# Design review: a minibinder against a DUF4265 domain-containing protein

The target is a DUF4265 domain-containing protein from Enterobacteriaceae.

Target sequence: MEAYLTSKSEFIKVTFRLIQDEDGYPPVSYESVWLKRNSNGEYELDNIPLYIYGVSKGDVITFQKSNDEYVVGGIAKRKGNSTLRIYINEAQQKENVISALKSLGGHIGTSASAALFSLDIPSDIPFLRVDAFLKSKYDDGILDYEDACLQHGDIDPIRVTECERLFNIACTTP

Starting binder: SLDELFERLLEALAELLGEDPTSVMRYDNGETDELRVDGFLLVFVEDGVVVIAESEEHSEEVVERAREVIEQ

Predicted complex (target, then binder):
């Protein structure tokens, strides 16, 4: 099998520094993501974050070079996607939950961890419909879920404010 | 199936690259199923895997491991 290797200047890998709590969560100090340069010369987040709070796929990110690495500088524009973190309590249900979330219009990021995955909810997808599904599965004990970035317009402002507080605590931008 | 291939790739490459759960991520973006590995992107296309390498140290080893999984 032959892969066509291309190194395109439109992609930059940047690193978010994560602040771990007393229990060691998240279990890593850094999360690296890809940014893709758009037609305006701006760099948009091209990953679904796994542990990063306060930013979603599509957001315009600034960065700076530090010791041969690109480190995030800030968030220049928000594009309206929301990000949730999902922890499957019943492993045999993971496939069904993912399939249902995709049918609702969500995009899924999985890691090698069996229980954890990330959910990107595009700005044009009804947040409340996705949330109702997740709430139902939470009530049934199938999963737990966490707000990582809430940008949809119809979300309860108190819930948004609490999510933003987590960003100010959990993630430091230079 | 393609889904089974991506799961085998995710598992094998995560094992190769160590304990950081963000070193290998699979993204299901509706029309595109992507595997992203520390420093480069793997995307399966009909003719093979396109690898966008940022670091040469990882690309040779990762491509060889990916080839082994694909050829099973």
């Amino acid at each position: 099998m032959e892969a066509y290797l291309t190194s395109k200047s439109e992609f930059i890998k940047v690193t978010f520094r994560l602040i771990q709590d007393e229990d060691g969560y998240p279990p890593v100090s850094y999360e690296s993501v890809w940014l893709k340069r758009n037609s305006n010369g701006e760099y948009e987040l091209d990953n679904i974050p796994l542990y990063i709070y306060g930013v979603s796929k599509g957001d315009v990110i600034t960065f700076q070079k530090s010791n041969d690495e690109y480190v995030v500088g800030g968030i220049a524009k928000r594009k309206g996607n929301s990000t949730l973190r999902i922890y499957i309590n019943e492993a045999q249900q993971k496939e069904n939950v993912i399939s249902a979330l995709k049918s609702l219009g969500g995009h899924i990021g999985t890691s090698a961890s069996a229980a954890l995955f990330s959910l990107d909810i595009p700005s044009d997808i009804p947040f409340l419909r996705v949330d109702a599904f997740l709430k139902s599965k939470y009530d049934d004990g199938i999963l737990d879920y966490e707000d990582a970035c809430l940008q949809h317009g119809d979300i309860d402002p108190i819930r948004v404010t609490e999510c933003e507080r987590l960003f100010n605590i959990a993630c430091t931008t230079p | 199936s393609l889904d089974e291939l991506f799961e085998r790739l995710l598992e094998a490459l995560a094992e190769l690259l160590g304990e950081d759960p963000t070193s290998v991520m699979r993204y299901d973006n509706g029309e595109t199923d992507e595997l992203r590995v520390d420093g480069f992107l793997l995307v399966f296309v009909e003719d093979g895997v396109v690898v966008i390498a940022e670091s040469e140290e990882h690309s040779e080893e990762v491509v060889e491991r990916a080839r082994e999984v694909i050829e099973q």

All structures and binding changes described here are computed predictions, not laboratory measurements.

Mutant 1. The swap is N to Y at position 29, in the binder's first strand, where asparagine only grazes the target's K57 and H107. By the model, the mutant is more likely to bind, and it becomes the running best. Y29 rests against the target's I48, K57 and H107, probably because its ring covers surface that the shorter amide cannot reach. Contacts also shift elsewhere, including a new backbone hydrogen bond from binder E54 to target K8.

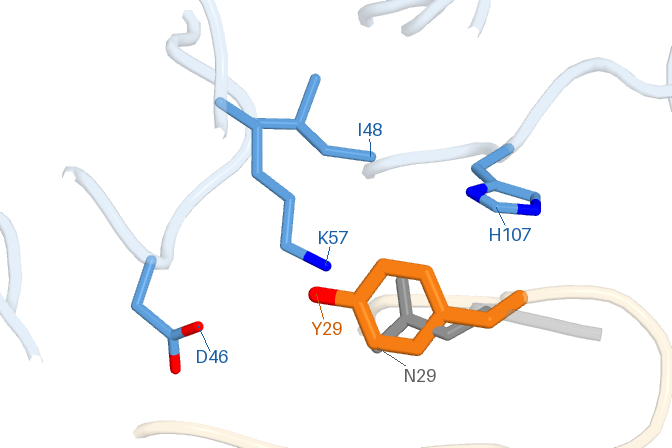
N to Y at position 29 near the target's D46, I48, K57 and H107, with the old side chain in gray, the new one in orange and target residues in blue. In every panel, a dashed line is a polar contact in that particular model; the description keeps to bonds found in a majority of the models.

Mutant 2. G to W at position 39 changes a binder loop residue that lightly touches the target's K13 and W34. The model finds this mutant far less likely to bind, and the swap is dropped. No reliable bound arrangement emerges. The loop may need glycine's backbone freedom, or may lack room for so large a ring.

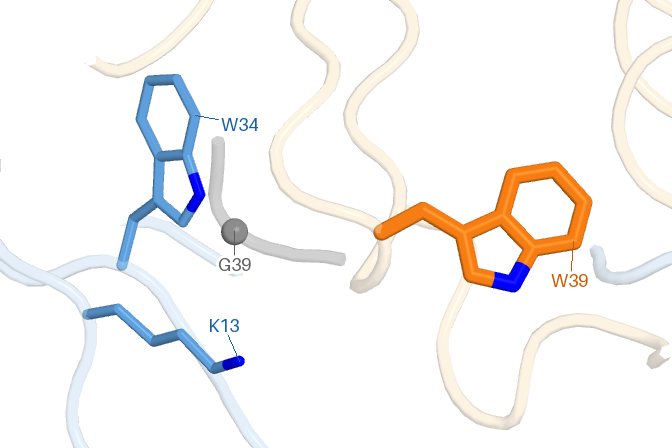
G to W at position 39, overlaid on the earlier pose, with the target's K13 and W34.

Mutant 3. In the binder's first helix, L to M at position 10 replaces a leucine lying against the target's S111 and A112. The predicted chance of binding hardly moves, so leucine stays. Methionine meets the same residues, suggesting that a flexible hydrophobic chain of similar size can do leucine's job. New contacts from binder P21 and V24 to the same target loop bring no clear benefit.

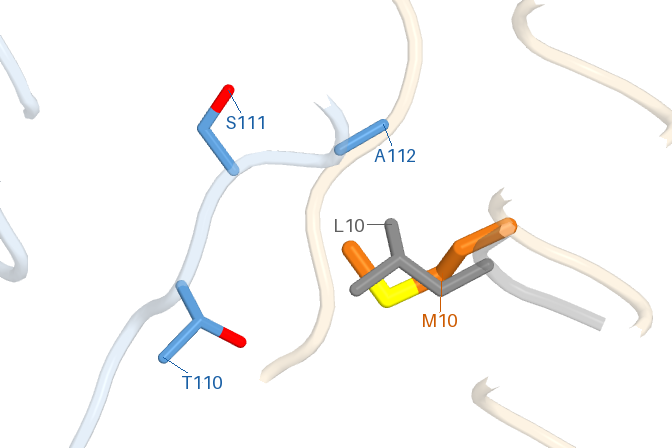
L to M at position 10, with the target's T110, S111 and A112.

Mutant 4. L to Q at position 2, also in the first helix, replaces a leucine that leans on the target's M1. By the model, binding is about as likely as before, and the running best stands. Glutamine finds no lasting partner, and binder L5 also lets go of M1. Packing against the target's N-terminus therefore seems to matter little.

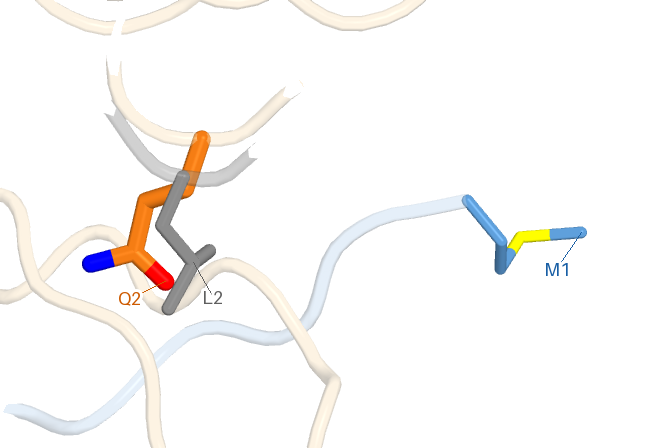
L to Q at position 2, with the target's M1.

Mutant 5. Y to E at position 29 exchanges the ring that sits against the target's I48, K57 and H107 for an acid. Binding becomes much less likely in the model, and tyrosine is kept. The binder has no dependable placement. Since the starting asparagine is tolerated, losing the ring is probably not the whole cause: a negative charge may sit poorly near the target's I48 and D46, despite the nearby K57.

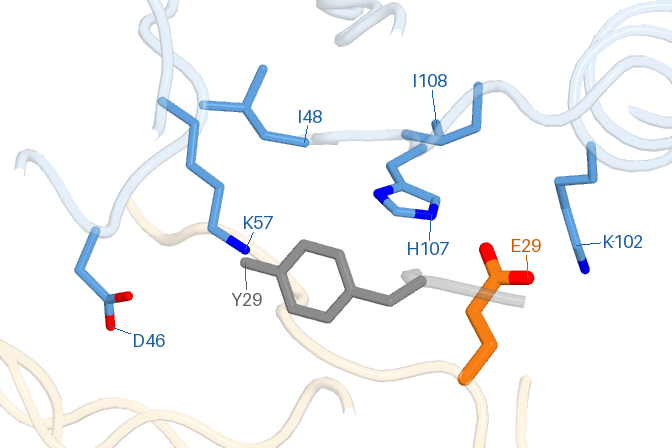
Y to E at position 29, overlaid on the earlier pose, with the target's D46, I48, K57, K102, H107 and I108.

Mutant 6. G to S at position 30 adds a small side chain in the loop after the binder's first strand, where glycine brushes the target's K102 and H107. This mutant is far less likely to bind, by the model, and is set aside. It settles into no trustworthy pose. Such a cost for a small addition suggests a turn that needs backbone angles favored by glycine.

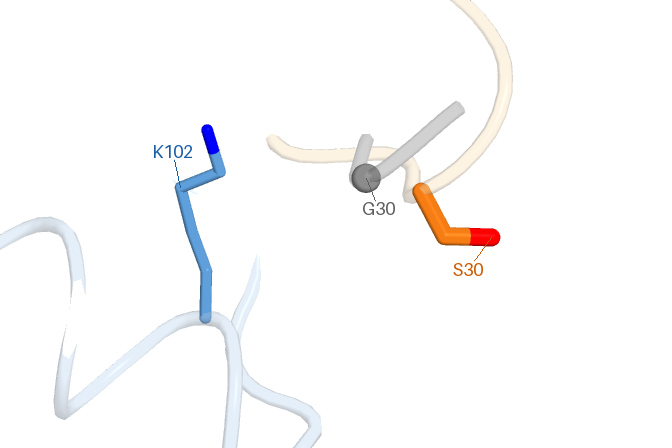
G to S at position 30, overlaid on the earlier pose, with the target's K102.

Mutant 7. The swap is F to K at position 40, in the binder's third strand, where phenylalanine makes only glancing contact with the target's W34. The model makes binding far more likely, and this is the new running best. K40 lies against the target's F11 and W34, an aromatic patch that plausibly suits lysine's long hydrocarbon stem and positive tip. The binder also repositions: E19 gains a backbone hydrogen bond with target S113, and Y29 trades its packing on target I48 and K57 for a hydrogen bond to K57. The gain may therefore not be wholly local.

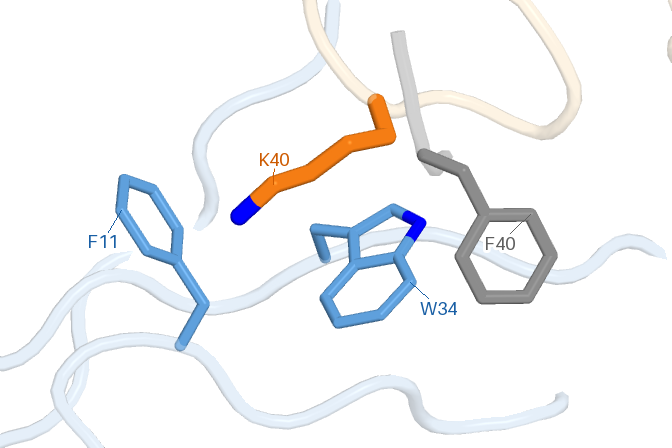
F to K at position 40, with the old binder overlaid on the new pose and the target's F11 and W34 shown.

Mutant 8. T to G at position 22 removes a binder loop side chain nestled against the target's E31, L50 and Y51. The mutant is less likely to bind, by the model, so threonine remains. Glycine keeps only a faint touch on L50, and the bond between binder E19 and target S113 disappears. Lost packing and a looser loop are the likely costs.

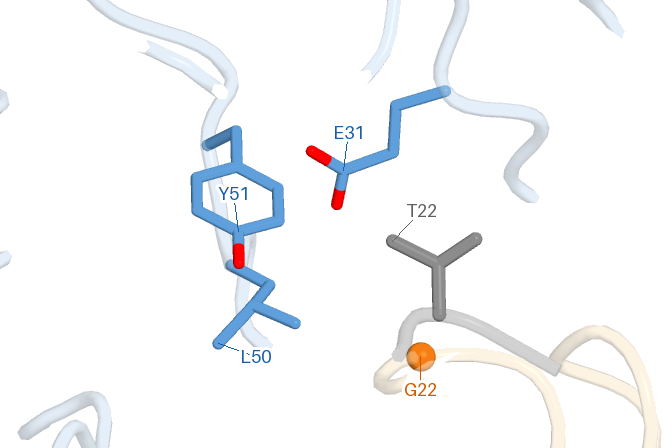
T to G at position 22, with the target's E31, L50 and Y51.

Mutant 9. D to V at position 28 alters a first-strand residue that forms a salt bridge with the target's K102 and a backbone hydrogen bond with its I108. The predicted likelihood of binding falls sharply, and the swap is not kept. Valine preserves the backbone bond and touches both residues, but the salt bridge goes, the binder shifts, and its K40 leaves the target's F11. A branched, nonpolar side chain may be a poor neighbor for K102.

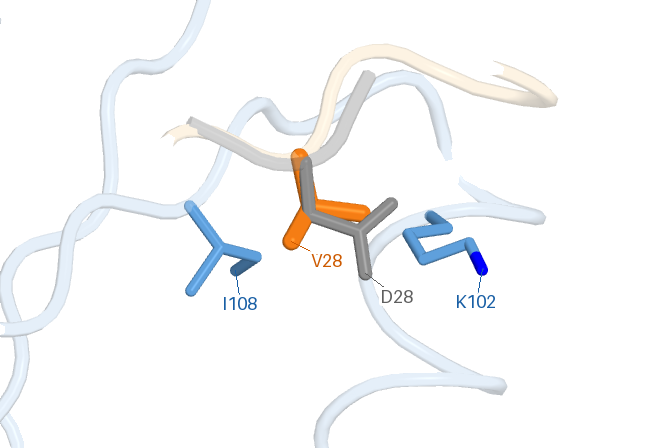
D to V at position 28, with the target's K102 and I108.

Mutant 10. D to Q at position 28 replaces the same aspartate, paired with the target's K102 and I108, with a longer, neutral amide. By the model, this mutant is more likely to bind, and it takes over as the running best. Q28 retains the backbone bond and lies along K102 without a salt bridge, so losing that bridge cannot alone explain the valine result. A polar side chain may be what suits this spot. The pose shifts too, bringing binder D38 onto target W34 and binder D3 against target E95, despite the like charges of the latter pair.

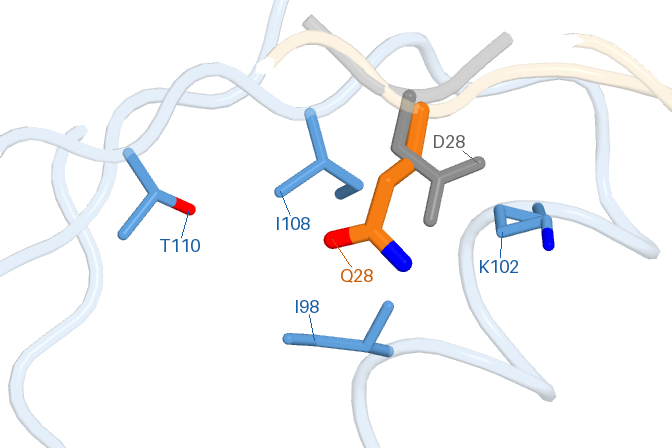
D to Q at position 28, with the target's I98, K102, I108 and T110.

Mutant 11. V to T at position 24 puts a hydroxyl into the binder's first strand, where valine just skims the target's T110 and S111. The model judges the mutant far less likely to bind, and valine is retained. No convincing complex forms, which such faint contacts do not explain. Valine may be needed for the binder's own hydrophobic packing.

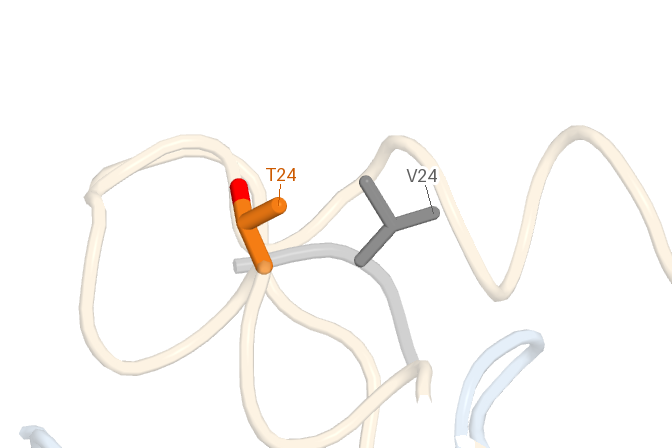
V to T at position 24, overlaid on the earlier pose, with no target residue close enough to draw.

Mutant 12. E to S at position 57 shortens a binder loop residue that hydrogen-bonds to the target's S7. Binding is neither more nor less likely to any clear degree, by the model, so the running best is unchanged. Serine makes no steady contact, while binder Y27 picks up hydrogen bonds to target N47 and I48. The S7 bond appears dispensable, or is offset by those gains.

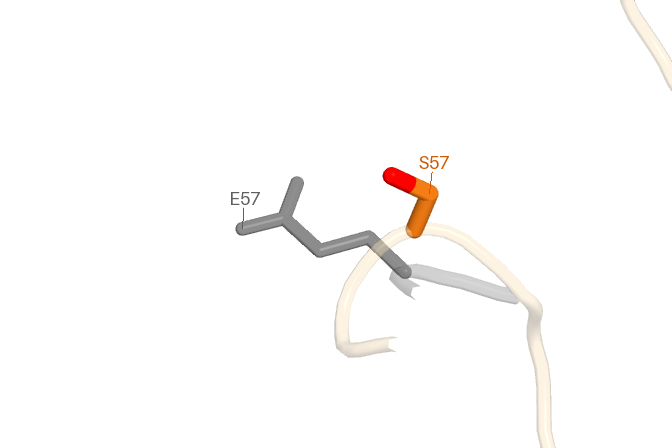
E to S at position 57, with the old binder overlaid on the new pose and no target residue close enough to draw.

Mutant 13. R to M at position 26 changes a first-strand residue whose backbone pairs with the target's T110. The modelled chance of binding drops, and arginine stays. M26 keeps the backbone bond, so the local contacts do not account for the drop. Elsewhere, binder D38 loses target W34, and E7 replaces D3 as the binder acid near target E95. Arginine's charge may help offset the acidic first helix.

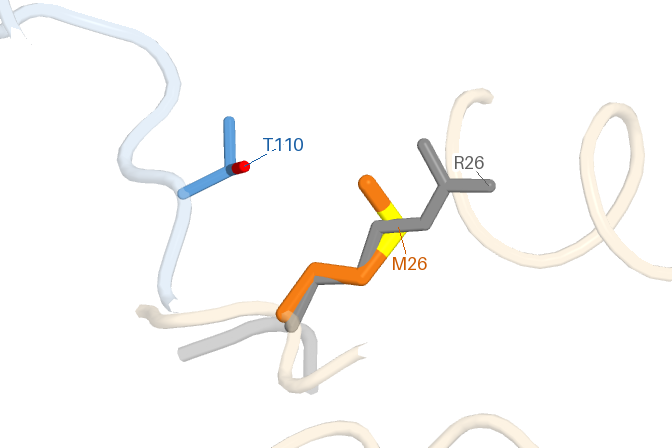
R to M at position 26, with the target's T110.

Mutant 14. L to F at position 10 enlarges a helix residue that, in the running best, rests on the target's A112. This mutant is less likely to bind, by the model, and is not carried forward. The ring reaches the target's S111 as well as A112, but binder D3 and D38 lose their packing on target E95 and W34. Its rigid bulk may fit less easily than leucine or methionine.

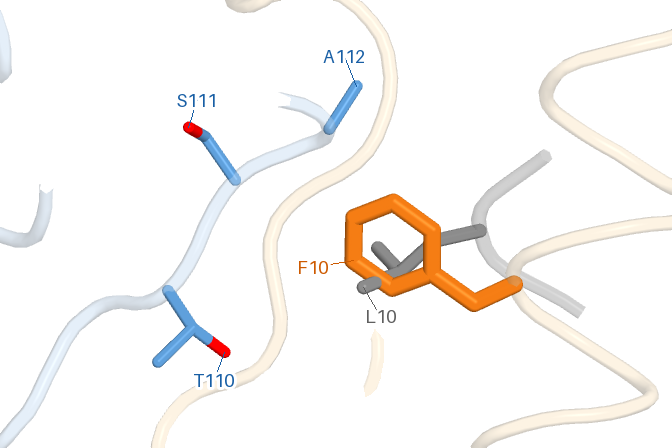
L to F at position 10, with the target's T110, S111 and A112.

Mutant 15. L to I at position 10 keeps the size of the side chain on the target's A112 but moves its branch point. In the model, binding becomes far less likely, and leucine is kept. Isoleucine still touches A112, yet the pose shifts and binder D38 leaves target W34. Branching next to the backbone, which leucine, methionine and phenylalanine all lack, may disturb how the helix packs.

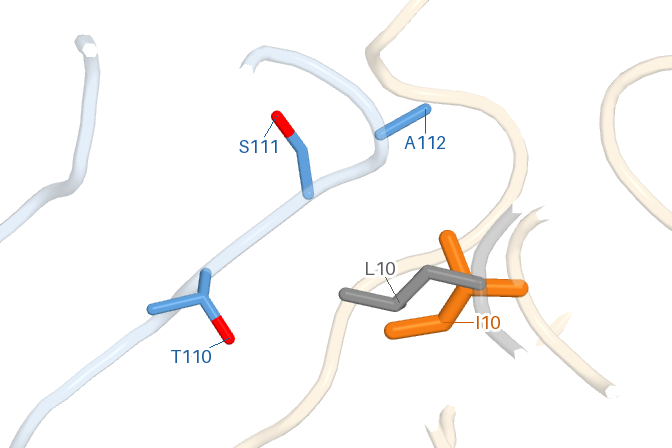
L to I at position 10, with the target's T110, S111 and A112.

The best design overall is mutant 10, which carries N to Y at position 29, F to K at position 40 and D to Q at position 28. By the model, it is far more likely to bind than the starting binder, and its interface is predicted with confidence.

Final binder: SLDELFERLLEALAELLGEDPTSVMRYQYGETDELRVDGKLLVFVEDGVVVIAESEEHSEEVVERAREVIEQ

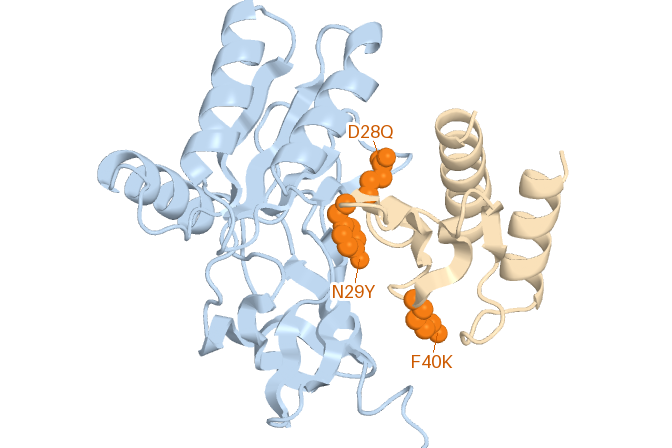
The whole final complex, with the target in pale blue, the binder in pale orange and the side chains that differ from the start as orange spheres.

The predictions favor a binder whose first strand pairs with the target's I108 to T110 through the backbones of positions 26 and 28, with M25 and Y27 packing alongside. Along that strand they favor arginine at 26, a polar glutamine at 28 beside target K102, and tyrosine at 29 against target H107. Binder residues 20 to 22 cover the surface around target E31, S32 and Y51, with threonine preferred to glycine at 22. Lysine suits binder position 40 next to the target's F11 and W34, while binder R36 forms a salt bridge with target D46. Position 10 does best with leucine or methionine against target A112, and positions 2 and 57 look more permissive.

The predictions argue against glutamate at binder position 29, valine at 28, methionine at 26, and phenylalanine or especially isoleucine at 10. They also favor keeping binder V24, G30 and G39, which hardly touch the target but may hold the binding surface in shape.